The target was the bacterial crossover junction endodeoxyribonuclease RusA, an enzyme that resolves Holliday junctions. Its binding site was an exposed strand edge flanked by arginine-rich surfaces.

Target sequence: MKFFVPGDPIPKQSFRYSRTGGYTDPRVKAWQSTVGYYAELANVKPLTGSVKVSLSFLLKDRRRRDLDNLSKAILDSLNGIAYLDDKQVVDLHIVKALSKDPGVVIEIEEAK

Starting minibinder, 76 residues: QMSLAERFHDVVEAFLKARGIEAEDFELGIDRDSDGNITDAYYFDEDGSDEHYFDDSDPSYDELIEALNEVLREAQ

In silico complex, binder last:
């Protein structure tokens, strides 16, 4: 199963600090909710066995982005949607490219 | 006796001031890798409405990131 999630990808470990304290960036949950929404629109159903995941990040600029932190947000958001637990992921392929239409292409399949 | 958040802000404020940017109040954004190290920083207007990026092609950005990581390590 393969689908596209539009939006500026937000890393899982993103934090905000006012002068008086810190908190998780609210854009993390918003991005993860968007991922879940498009997965449901694509009729994604939980797989129970080992899974193979491919992530293609389409980024709006050349700013340095930590790919494993970006992928963590996606894999976490798919718990209970594409699989029960992301420990089921045994094969992970991640790439990034520039695009005027930012987002992530997600492909999920059984790893047999 | 400054908090982590105050120390982060002092580092970023000094960095911005050195580049002619006077930012009294702002929200700092920080991304970490899986080991907990700071990999990216950016900042927002006081109300969190507009996001601003540093020039990450500038070697001084790497110095900023290392300075923030030093603050983080000292707080742990």

The binder's first strand paired with this edge, with L28, I30 and R32 making backbone hydrogen bonds to target Y17, F15 and Q13, respectively. Its first helix lay against target Y17 and R19, while its second strand, loops and second helix reached target R16, R27, R63 and R64. All structures and binding outcomes described here were computed, not measured. Each candidate was built on and compared with the reference, the best design up to that point, and its replacements were carried forward only if it improved on that design.

With F8P+L28M+D40A, the binder was predicted to bind much less tightly. It could no longer be placed reliably on the target. Binder F8 had rested against target Y17, L28 had paired with the same residue, and D40 had grazed the loop around target R64. Proline lacks the amide hydrogen a helix needs, so distortion of the first helix was a plausible cause.

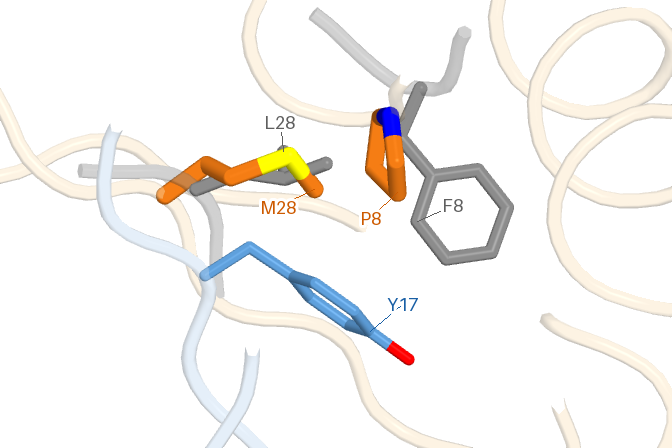
L28M and F8P near target Y17, with old side chains in gray, new ones in orange and the target's residues in blue. Each close-up shows one of several predicted models, with close polar atoms joined by dashes; the discussion ignores those that don't recur across predictions.

The E6D+F8M+E13Q candidate was a weaker predicted binder than the reference. In the first helix, D6 gained a salt bridge to target R19 and M8 still touched target Y17, but Q13 reduced a salt bridge with target R19 to a hydrogen bond. Binder H9 also lost its bond to the backbone of target Y17. The new ion pair apparently did not compensate.

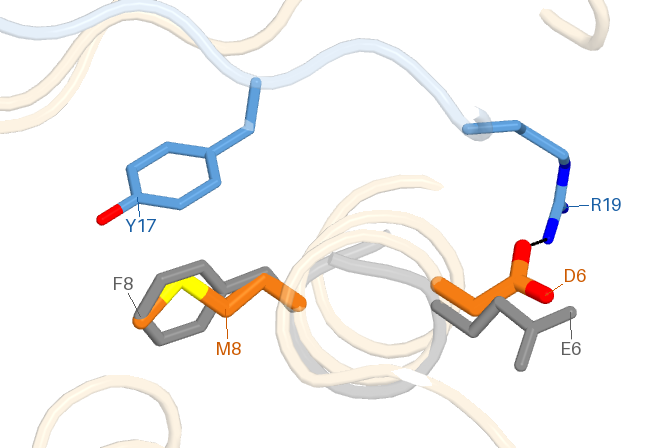
E6D and F8M beside target Y17 and R19.

Binding was next modelled for E27N+R32I, and the result was a large loss. In the first strand, E27 had formed a salt bridge with target R16 and a hydrogen bond with target Y23, whereas N27 simply lay against target S18. Binder I32 preserved the strand pairing but lost the arginine's bond to target Y17. Whether these lost contacts caused the decline was unclear.

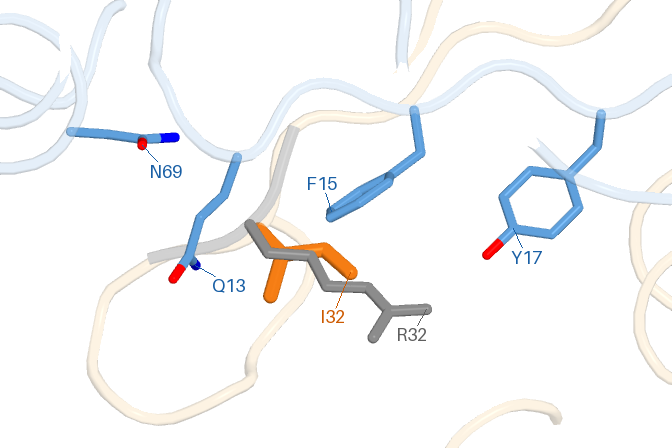
R32I with target Q13, F15, Y17 and N69.

Under A5V+E51S+D62E, the computed interface became much weaker, and no dependable binding mode emerged. Binder A5 had sat against target G21, while E51 and D62 had formed salt bridges with target R27 and R64. Crowding by valine or the loss of charge at position 51 may have contributed.

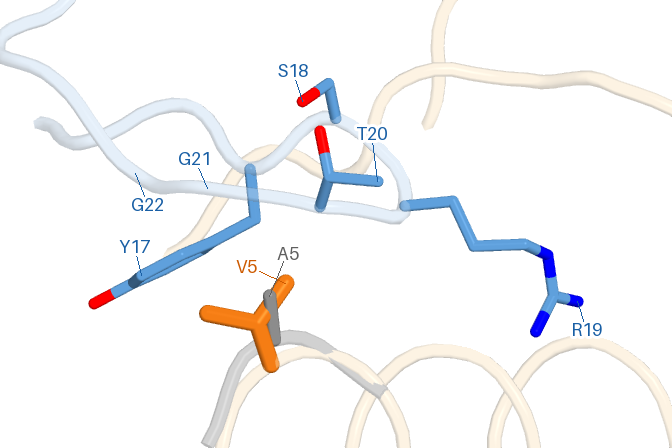
A5V alongside the target segment from Y17 to G22.

The next change was H9V+I30V, and its predicted effect was a tighter hold. Binder V9 gave up histidine's contacts with target Y17 but stayed against target S18 and R19. In the strand, V30 kept its backbone pairing and now touched target F15 as well as Y17, and binder D33 no longer sat close to the like-charged target D66. Smaller nonpolar side chains may have let helix and strand settle more snugly. This candidate became the reference.

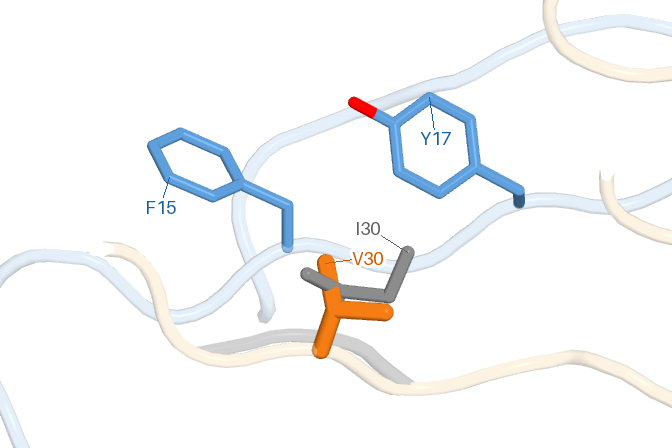
I30V beside target F15 and Y17.

With E6R+Y42Q+Y53F, the binder was expected to bind far less tightly. Binder E6 had rested on target R19, and R6 put a positive charge beside it, making repulsion a likely contributor. In the second strand, Q42 gained a hydrogen bond to target R63, and F53 kept the loop's contact with that arginine, but binder D33 lost a backbone bond to target Q13.

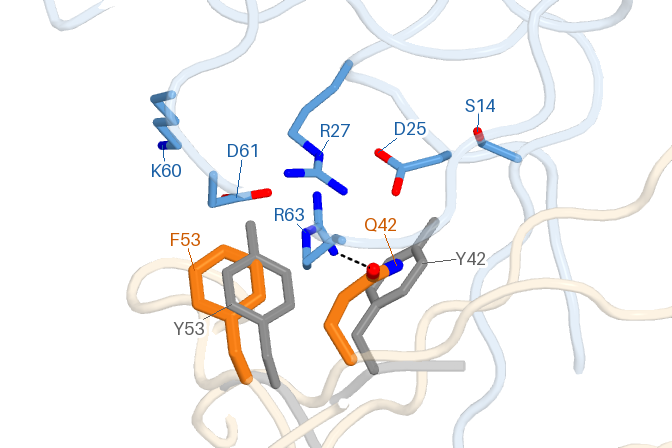
Y53F and Y42Q with nearby target residues, including R27 and R63.

The G29I+D40Y+D56Q candidate was modelled as a much weaker binder. Binder D56 had lain against target R64 and bonded to its backbone, whereas Q56 hardly reached that loop. Position 40 shifted from target R64 to R63, and I29 added a contact with target R16 where glycine had no side chain. A looser grip on the loop, or excess bulk in the strand, could have been responsible.

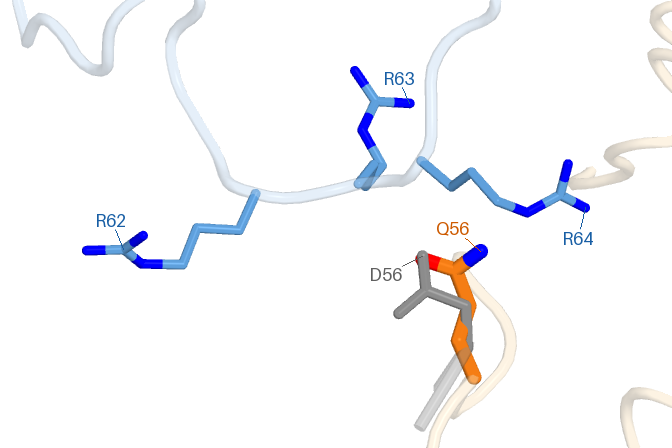
D56Q near target R62, R63 and R64.

For D10E+V30I+E51K, the computed result was a large loss of binding. Binder E10 failed to maintain aspartate's salt bridge with target R19, I30 lost valine's side-chain contact with target F15, and K51 turned an attraction to target R27 into a meeting of like charges. Any of these could have been costly.

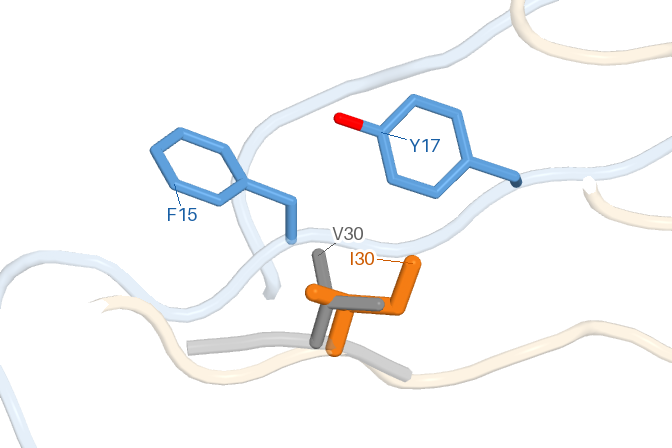
V30I with target F15 and Y17.

Under E6S+F8V+F44S, the predicted interface weakened greatly. The ring of binder F44, in the second strand, had lain against target R16 and R27, but serine offered only a hydrogen bond to the former. Binder S6 scarcely reached target R19, V8 still met target Y17, and backbone bonds to target Q13 disappeared. Aromatic faces suit arginine side chains, so losing the ring at position 44 probably contributed.

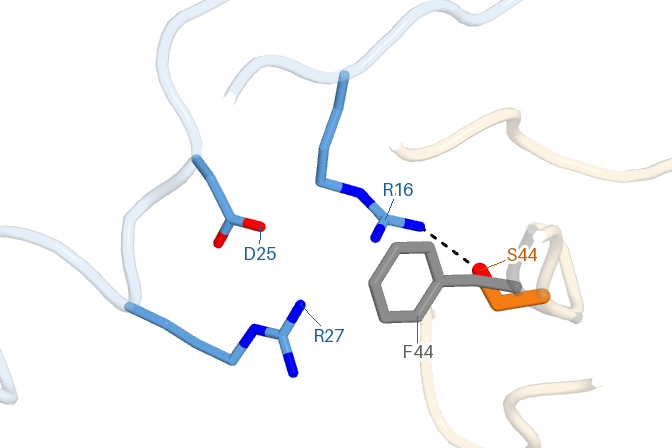
F44S near target R16, D25 and R27.

The change F8Y+V9A+E13K left the modelled hold much looser. Although Y8 remained on target Y17, neither A9 nor K13 made a lasting contact, and binder E6 and D10 also let go of target R19. That arginine paired with binder D25 instead. Reduced bulk and a reversed charge seemed to have dismantled its seat on the helix.

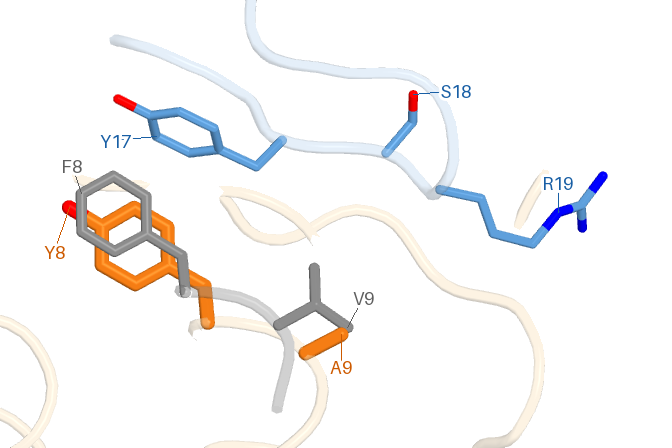
V9A and F8Y beside target Y17, S18 and R19.

With S3Q+G29I+V30W, predicted binding was far less tight, and the binder found no well-defined position. Binder S3 had been peripheral, but G29 and V30 lay in the middle of the pairing strand, next to target F15. Large side chains there may have kept the backbones apart.

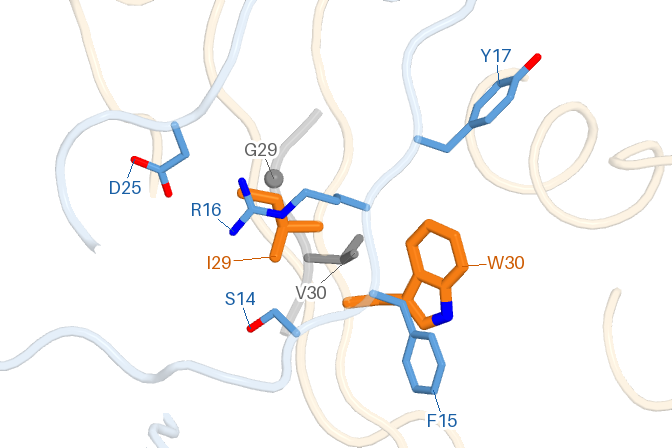
V30W and G29I with target S14 through Y17 and D25.

The V30I+D33Y+Y53Q candidate was computed to be a much weaker binder. Binder I30 again lacked the side-chain contact with target F15, and Y33 exchanged a backbone bond to target Q13 for contact with target D66. Binder Q53 stayed on target R63 and bonded to target D61, but binder D56 detached from target R64. The damage therefore appeared to span both strand and loops.

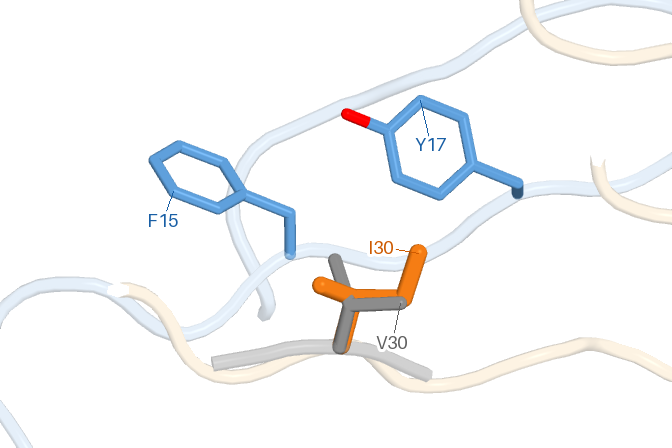
V30I next to the rings of target F15 and Y17.

Binding was then modelled for R32K+D33E+D56N, giving a loss relative to the reference. Binder K32 reproduced the arginine's contacts. However, E33 lost the backbone bond to target Q13 and brought its charge near target D66, while N56 bonded to the backbone of target R62 instead of R64. These loop changes seemed the likelier cause.

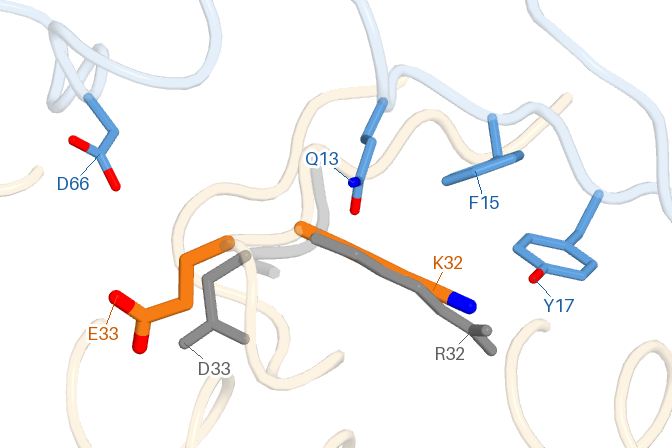
R32K and D33E with target Q13, F15, Y17 and D66.

Under T39V+L72Y, the interface was predicted to weaken. Neither original residue had a steady target contact; afterwards V39, in the second strand, only brushed target R64, and Y72, in the second helix, made none. Binder D33 lost its bond to target Q13 and approached target D66, suggesting an indirect effect that contacts at the replaced positions did not explain.

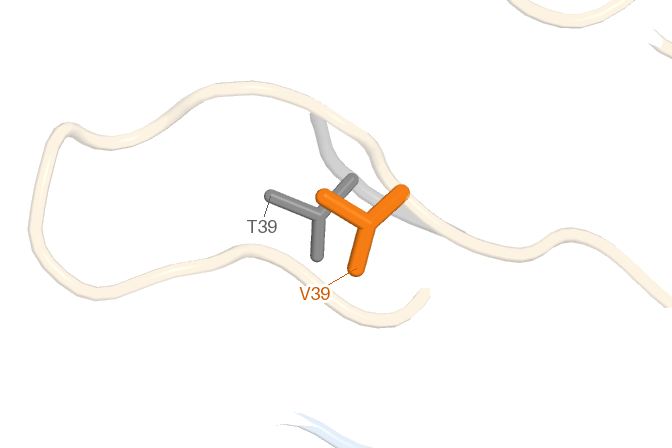
T39V, with no target residue close enough to be drawn.

The next change was V9W+R32Y, and its expected effect was a looser hold. Both aromatic residues kept their predecessors' contacts, and Y32 added a hydrogen bond to target Y17. Their neighbours fared less well: binder E13 lost its salt bridge to target R19, and V30 and D31 lost packing against target F15 and P11. The added bulk may have displaced them.

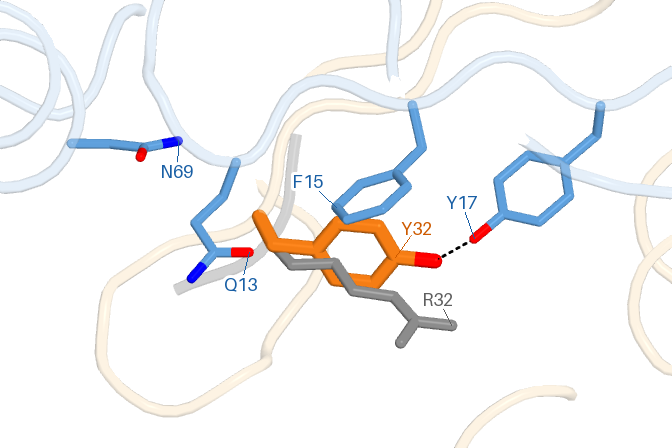
R32Y among target Q13, F15, Y17 and N69.

With E13V+E27A+E51T, the binder was predicted to bind much less tightly, and no credible complex was obtained. The replaced glutamates had formed salt bridges with target R19, R16 and R27, respectively. Removing so much negative charge probably suited this basic surface poorly, although the individual contributions could not be separated.

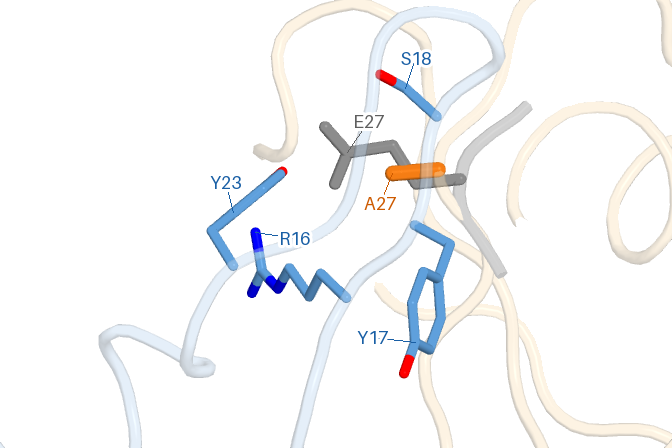
E27A near target R16, Y17, S18 and Y23.

The G29F+D40Y+F44Y candidate was a far weaker predicted binder, with an unresolved placement on the target. In the reference, G29 had skimmed target F15, D40 had touched target R64, and F44 had covered target R16 and R27. Every replacement added bulk, and, as with isoleucine earlier, a side chain at position 29 may have lacked room.

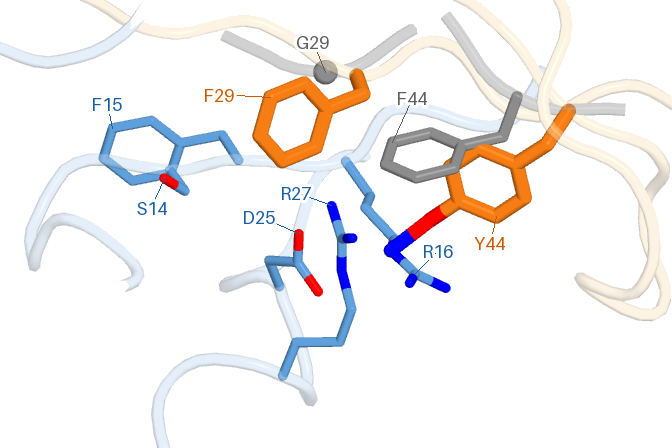
F44Y and G29F with target S14, F15, R16, D25 and R27.

For E27D+Y61W, modelling returned a large loss of binding. The shorter D27 kept the hydrogen bond to target Y23 and touched target Y17 and S18, but lost the salt bridge to target R16. In the second helix, W61 lay against target R64 as tyrosine had, while binder D33 lost its bond to target Q13. These changes did not clearly account for so large a decline.

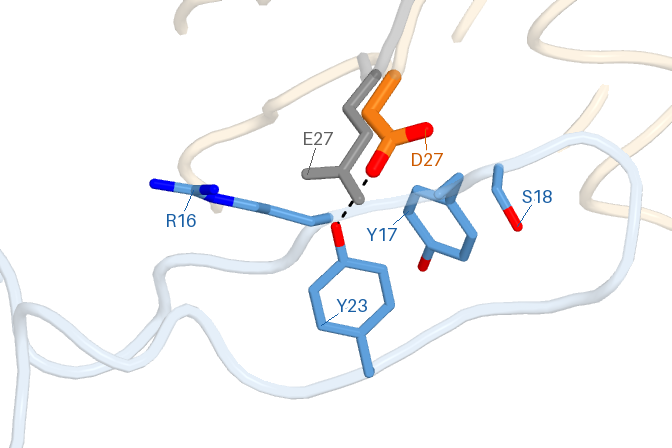
E27D with target R16, Y17, S18 and Y23.

Under R19L+E27L+R32L, the predicted interface became stronger. The binder's own position 19, in the first helix, made no steady target contact before or after. Binder L27 gave up the polar contacts with target R16 and Y23 to rest against target S18, and L32 retained the contacts with target Q13, F15 and N69. Removing arginines may have eased repulsion from the basic site, and leucine may have suited the strand, but the contacts alone did not explain the gain. These replacements were carried forward together.

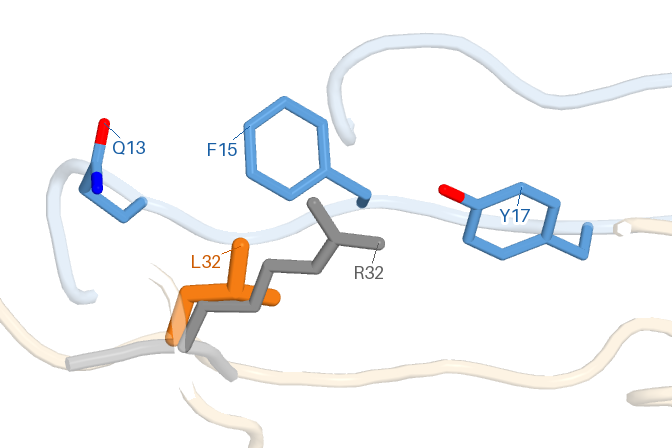
R32L beside target Q13, F15 and Y17.

The best design overall thus carried H9V+R19L+E27L+I30V+R32L. It had a confidently modelled interface and was predicted to bind more tightly than the starting design.

Final sequence: QMSLAERFVDVVEAFLKALGIEAEDFLLGVDLDSDGNITDAYYFDEDGSDEHYFDDSDPSYDELIEALNEVLREAQ

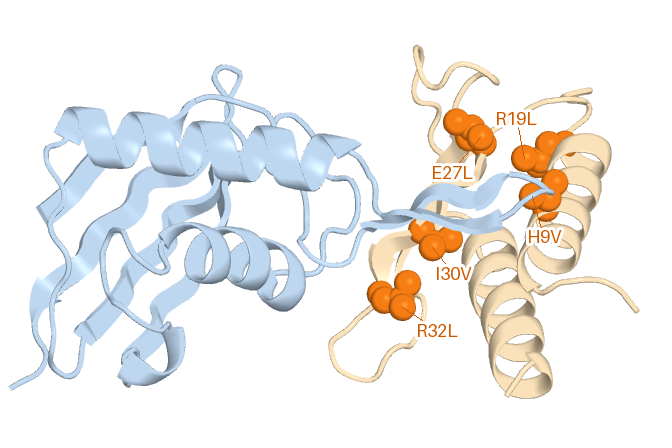
The final complex, with the target in pale blue, the binder in pale orange and side chains that differ from the start as orange spheres.

Because replacements were always made in groups, preferences at single positions remained inferences. The predictions favored a binder strand paired through positions 28, 30 and 32 with target Y17, F15 and Q13, with glycine at 29 and a compact valine at 30. Binder positions 27 and 32 did not need a charge: the best design had leucine at both, although candidates with other replacements there declined. On the first helix, the favored pattern was alanine at 5, phenylalanine at 8 against target Y17, and valine at 9 with acidic residues at 6, 10 and 13 around target R19. Farther out, it comprised binder F44 against target R16 and R27, E51 paired with target R27, Y53 on target R63, and D56 and D62 holding target R64. The predictions disfavored candidates that placed positive charge beside the target's arginines, removed several acidic partners at once, put proline in the first helix, or added bulk at the centre of the pairing strand.